The target is glutathione S-transferase U11 from Arabidopsis thaliana.

Target sequence: MGLMNRSKNDEYVKLLGAWPSPFVLRTRIALNLKNVAYEYLEEEDTLSSESVLNYNPVHKQIPILIHGNKPIRESLNIVMYVDETWLSGPPILPSDPFDRAVARFWDVYIDEHCFTSINGVAVAKGEENINAAIAKLEQCMALLEETFQECSKGRGFFGGENIGFIDIGFGSMLGPLTVLEKFTGVKFIHPENTPGLFHWADRFYAHEAVKPVMPDIEKLVQFARLKFNTSIFK

Starting minibinder sequence: GDDAERELAETAYDREMTRRTVERLEAWIAAADGAERDALEMLYDKWYPRYERYRDLYDRLRQ

Every structure described here, and every gain, loss or lack of change in binding, is computed rather than measured.

## Trial 1: R6A

The mutation R6A leaves predicted affinity about the same. In the binder's first helix, Arg6 forms a salt bridge with the target's Glu128, whereas alanine makes no lasting contact. Meanwhile, binder Glu10 gains packing and a backbone hydrogen bond with target Lys136, and binder Tyr13 gains a hydrogen bond to target Ser117. The bridge may be worth little, or these contacts may compensate for it. The starting design remains the current lead.

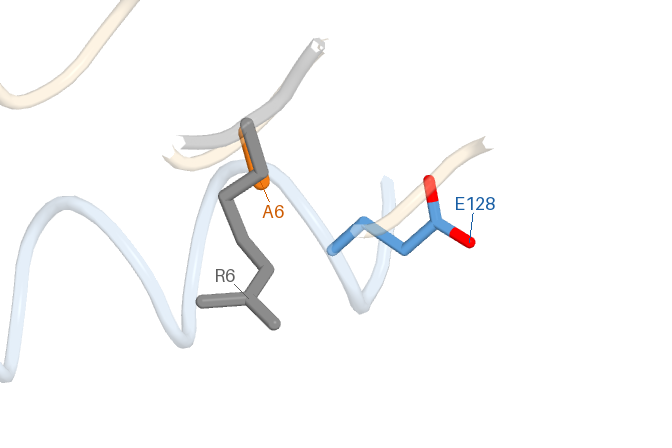
R6A beside target Glu128, with the old side chain in gray, the new one in orange and target residues in blue. The close-ups each come from a single predicted structure, whose polar contacts are dashed; the text follows the consensus of the predictions, so the two can differ.

## Trial 2: M17S and K46H

With M17S and K46H, the binder is predicted to bind far more weakly. In the current lead, Met17 of the first helix rests against target His113, and Lys46 of the second pairs with target Glu150. The variant cannot be placed reliably on the target, so its contacts are unknown. Giving up a nonpolar side chain and a dependable positive charge could loosen both helices, but the effects cannot be separated. Neither mutation is kept.

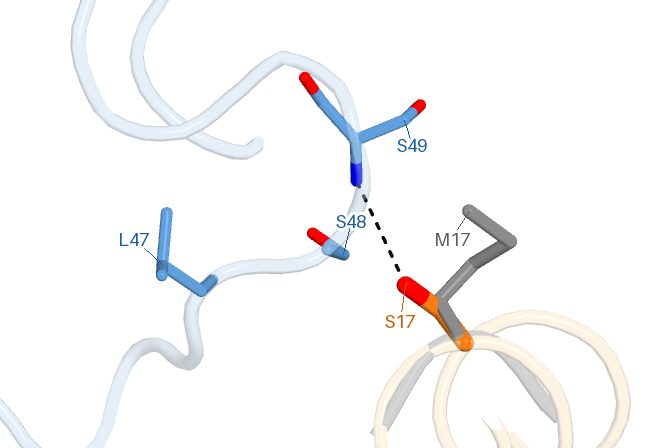
M17S, with the old binder laid onto the new pose and target Leu47, Ser48 and Ser49 drawn.

## Trial 3: R50W

R50W, in the second helix, is predicted to have little effect on binding. Arg50 only grazes target Leu143 and Glu146, while tryptophan settles against Leu143. Elsewhere, binder Tyr13 reaches target Thr116 and binder Asp14 pairs with target Lys136. However, binder Lys46 loses its salt bridge to target Glu150, and binder Asp3 approaches the like charge of target Glu128. These shifts may cancel out, and Arg50 stays.

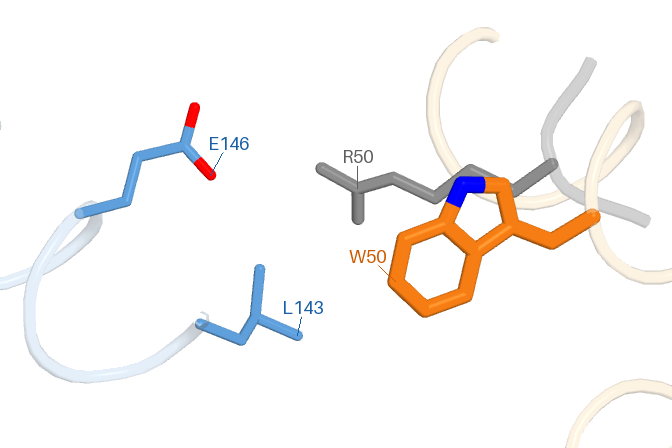
R50W with target Leu143 and Glu146.

## Trial 4: T21L and D38I

Together, T21L and D38I are predicted to impair binding severely. Before the change, Thr21 in the first helix lies against target Phe105, and Asp38 in the second against target Phe98. Afterward, the model finds no trustworthy arrangement of the complex. Nonpolar side chains generally suit aromatic neighbors, but only where their shape fits. Crowding is therefore one possible cause, though no contacts confirm it or single out either mutation. Both are discarded.

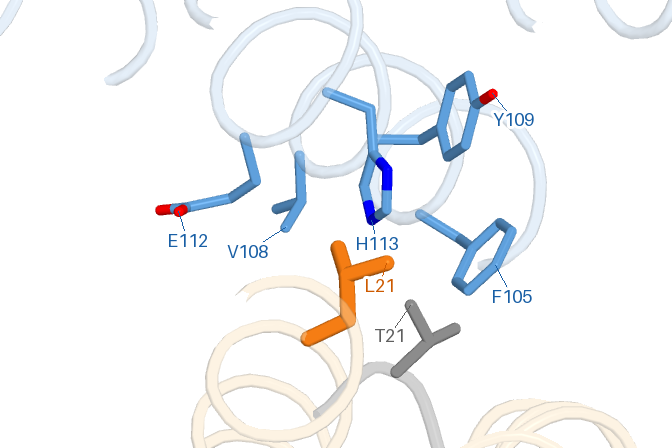
T21L among target Phe105, Val108, Tyr109, Glu112 and His113.

## Trial 5: L40Y and W47F

Predicted affinity is far higher with L40Y and W47F, both in the second helix. Leu40 has no consistent partner, but the longer tyrosine reaches target Ala101. Phe47 keeps the neighbors of the tryptophan it replaces: target Phe105, Trp106, Tyr109 and Leu143. Along the same helix, binder Ala35 now meets target Phe98, and binder Leu43 and Lys46 meet target Trp106.

One reading is that the smaller ring lets the helix sit closer to this aromatic surface while tyrosine extends the area covered. The gain belongs to the pair, since neither is tested alone, and this variant becomes the current lead.

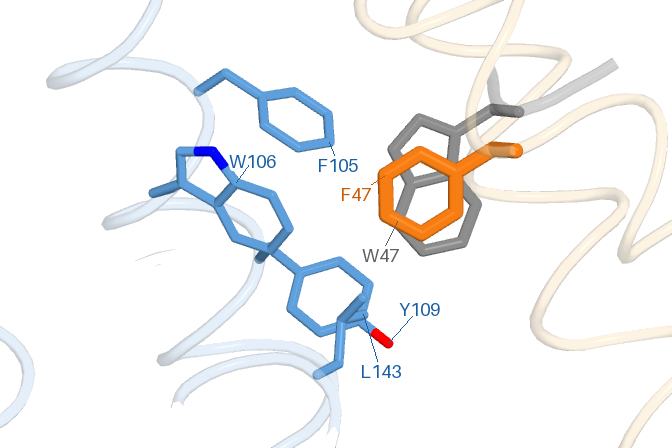
W47F with target Phe105, Trp106, Tyr109 and Leu143.

## Trial 6: Y13W, D14Q and M17V

The first-helix mutations Y13W, D14Q and M17V are predicted to improve binding. Trp13 retains tyrosine's contact with target Lys136 and extends to Gln139. Where Asp14 only brushes that same target glutamine, Gln14 lies against it and forms a hydrogen bond. Val17 preserves methionine's contact with target His113 and adds Tyr109.

A broader ring, a longer neutral polar side chain and a compact nonpolar one plausibly fit this stretch more closely, although their individual shares are unknown. The gain comes despite the loss of binder Arg6's salt bridge to target Glu128 and binder Thr21's hydrogen bond to target His113. All three mutations enter the current lead.

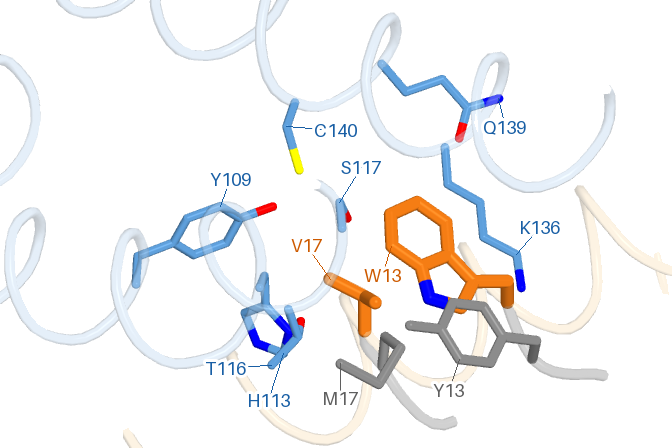
Y13W and M17V with target residues including Tyr109, His113, Lys136 and Gln139.

## Trial 7: A35G and D38A

A35G with D38A is about level with the current lead by the score. Near the start of the second helix, Ala35 sits against target Pro97 and Phe98, which glycine, lacking the methyl group, scarcely reaches. Ala38 maintains aspartate's contact with Phe98. This end of the interface appears tolerant of smaller side chains, but the pair is not adopted.

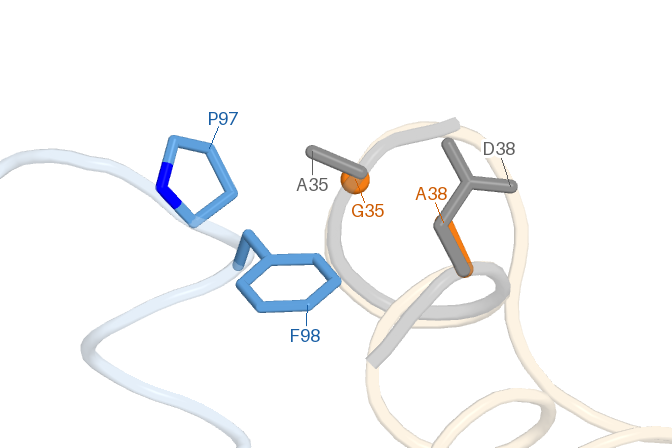
A35G and D38A beside target Pro97 and Phe98.

## Trial 8: D38A

On its own, D38A makes no appreciable difference to predicted binding. Either side chain touches target Phe98, suggesting that the contact does not need a carboxylate. Farther away, binder Trp13 and Arg20 gain packing with target Cys140 and Glu112, respectively, while binder Thr21 loses target Tyr109. The current lead keeps Asp38.

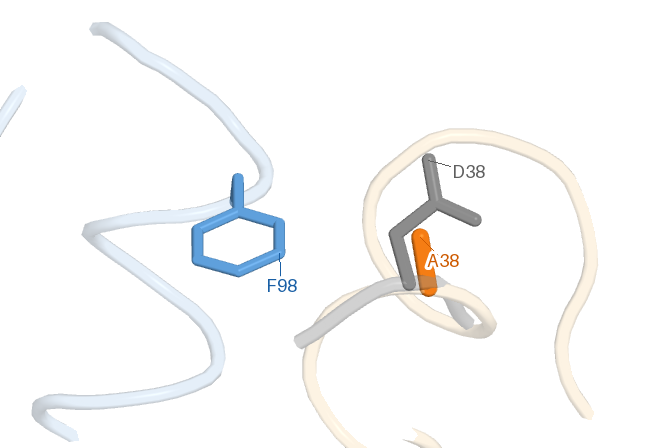
D38A beside target Phe98.

## Trial 9: Q14L, W28M and R50I

Combining Q14L, W28M and R50I is predicted to diminish binding. Leu14 contacts target Ala135, Lys136 and Gln139, but cannot make glutamine's hydrogen bond. Late in the first helix, Trp28 spans target Phe105 and Val108, whereas methionine reaches only Phe105. Arg50 has a salt bridge to target Glu146 in the current lead, and isoleucine trades it for glancing contact with Gln139 and Leu143.

Binder Glu10 and Trp13 gain packing around target Ala132, but binder Val17, Thr21 and Arg24 lose it at target His113, Phe105 and Val108, respectively. The new contacts apparently cannot repay the lost polar pairings and central packing, though no single mutation can be blamed. The set is dropped.

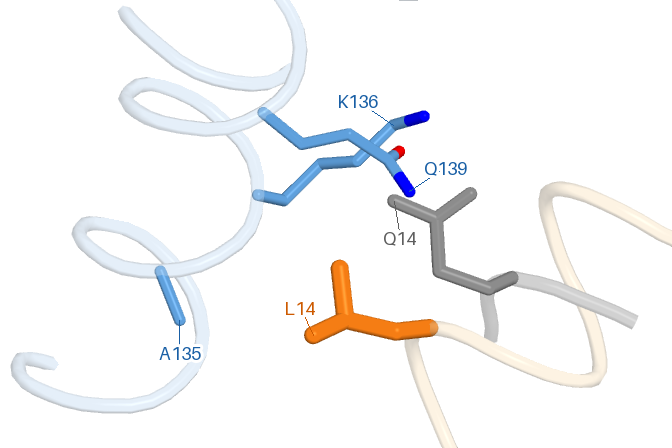
Q14L with target Ala135, Lys136 and Gln139.

## Trial 10: A35G and D45N

Predicted affinity holds roughly steady with A35G and D45N. Gly35 again gives up most of alanine's contact with target Pro97 and Phe98. Position 45, also in the second helix, has no persistent partner as either aspartate or asparagine, so its charge probably matters little. Binder Arg6 regains its salt bridge with target Glu128, and binder Thr21 parts from target Tyr109. The current lead is unchanged.

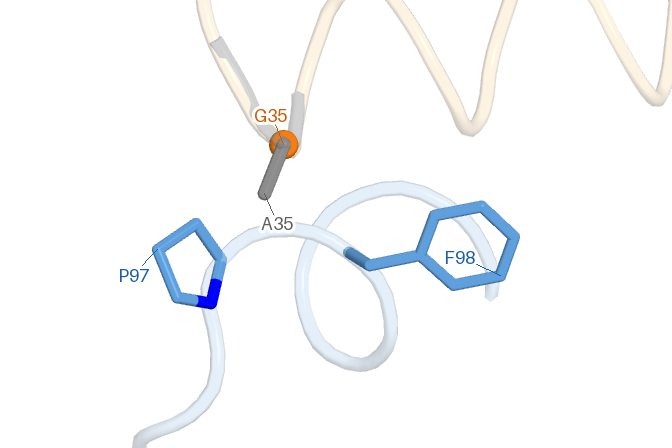
A35G beside target Pro97 and Phe98.

## Trial 11: R20H

The R20H variant is predicted to bind about as tightly as the current lead. Arg20, in the first helix, only skims target Glu112 and His113, while histidine rests against His113. The added ring contact seems to offer no net advantage over the flexible, charged arginine, which is retained.

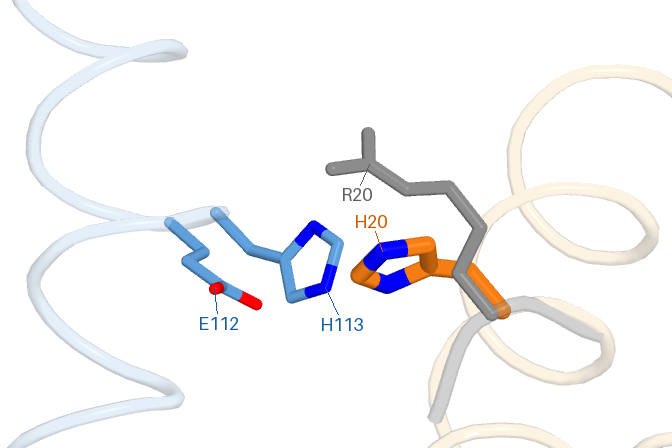
R20H with target Glu112 and His113.

## Trial 12: A39G

A39G is essentially neutral for predicted binding. Ala39 in the second helix leans on target Phe98, whereas glycine makes only faint contact with Phe98, Ala101 and Val102. Nearby, binder Ala35 and Glu36 lose their packing with target Phe98 and Ala101, respectively. Binder Thr21 also loses target Tyr109, while binder Trp13 gains target Cys140. The contacts alone do not explain why these losses cost so little. The mutation is not carried forward.

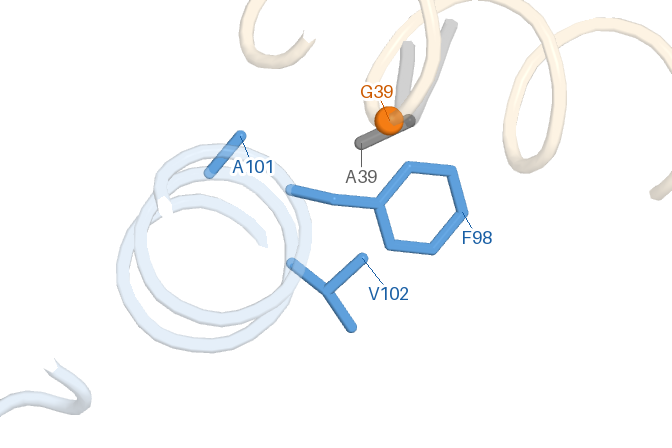
A39G with target Phe98, Ala101 and Val102.

## Trial 13: E10L, W28I and Y40Q

With E10L, W28I and Y40Q, predicted affinity is much lower. In the first helix, Glu10 touches target Ala135, and leucine extends this to Lys136 and Gln139. Ile28, however, loses tryptophan's hold on target Phe105 and Val108 entirely. Gln40 only grazes target Ala101 and Phe105, where tyrosine lies against Ala101.

Binder Thr21, Arg24 and Glu36 also lose packing with target Tyr109, Val108 and Ala101, respectively, although binder Trp13 gains target Cys140. Removal of one or both aromatic rings is the likeliest cause, since their replacements cover less of this nonpolar surface. The current lead stands.

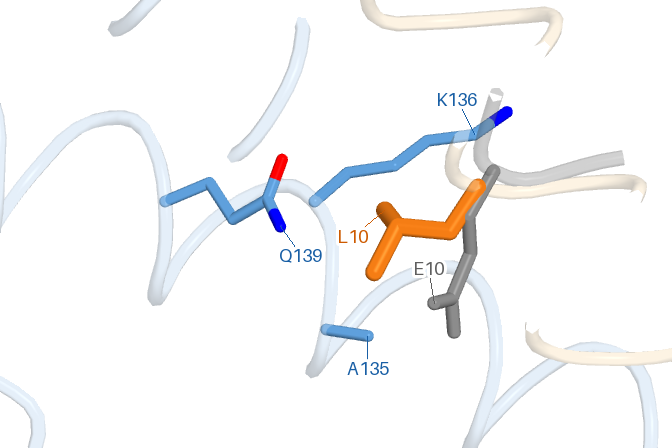
E10L in the triple mutant, with target Ala135, Lys136 and Gln139.

## Trial 14: E10L

E10L alone is predicted to boost binding. Leu10 keeps glutamate's contact with target Ala135 and adds Lys136, while binder Trp13 and Arg20 gain packing with target Cys140 and Glu112, respectively. Leucine plausibly suits the alanine methyl group and the hydrocarbon stem of lysine, which offers nonpolar surface despite its charged tip. The result also points to W28I, Y40Q or both as the source of the previous trial's loss. E10L is kept.

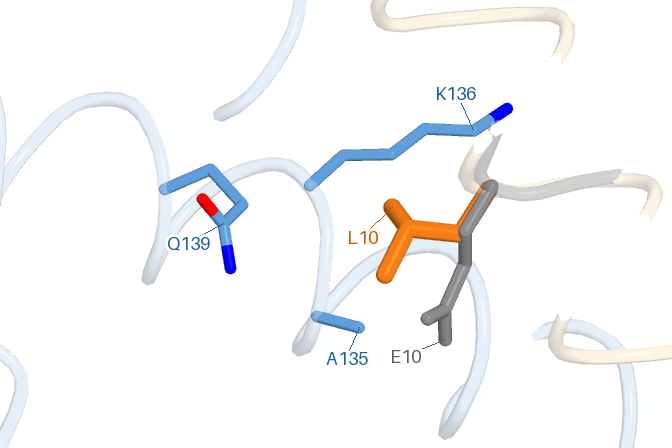
E10L alone, with target Ala135, Lys136 and Gln139.

## The final design

The best design comes from trial 14 and carries E10L, Y13W, D14Q, M17V, L40Y and W47F. It is predicted to bind far more tightly than the starting design, and its interface is modelled with confidence.

Final sequence: GDDAERELALTAWQREVTRRTVERLEAWIAAADGAERDAYEMLYDKFYPRYERYRDLYDRLRQ

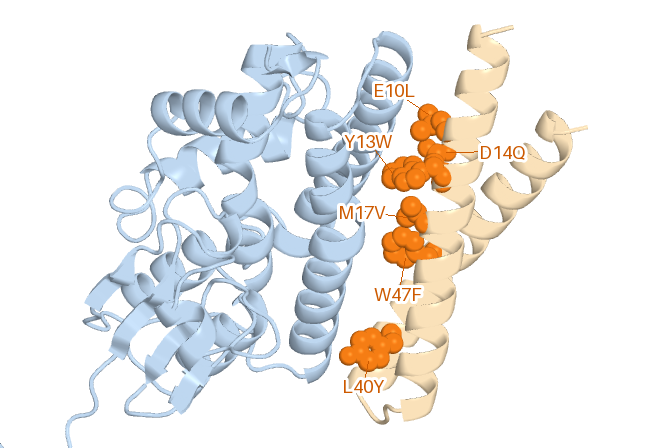
The whole final complex, with the target in pale blue, the binder in pale orange and side chains that differ from the start as orange spheres.

## What the predictions favor

The predictions favor close, mostly nonpolar coverage of the target's Phe105, Trp106, Tyr109 and Leu143. Binder Phe47 meets this cluster, supported by Thr21, Leu25 and Leu43. Phenylalanine at binder position 47 is favored jointly with tyrosine at 40, which reaches target Ala101. Broad Trp28 covers target Phe105 and Val108, and both combinations that replace it lower predicted affinity.

Around target Ala135, Lys136 and Gln139, the preference is for nonpolar leucine at binder position 10. A large ring at 13, a hydrogen-bonding amide at 14 and compact valine at 17, the last facing target Tyr109 and His113, are favored as a group. Complementary charges border the packing: binder Arg20 and Arg24 pair with target Glu112, binder Glu36 with target Arg104, binder Lys46 with target Glu146 and Glu150, and binder Arg50 with target Glu146.

Binder positions 6, 20, 35, 39 and 45 tolerate the substitutions tried, as do 38 for alanine and 50 for tryptophan, with no predicted gain. The predictions argue against M17S with K46H, T21L with D38I, and removing the rings at 28 and 40 together. They also disfavor exchanging the polar partners at 14 and 50 for aliphatic side chains while shrinking Trp28. Added nonpolar surface appears to help where it fits and leaves the central packing intact.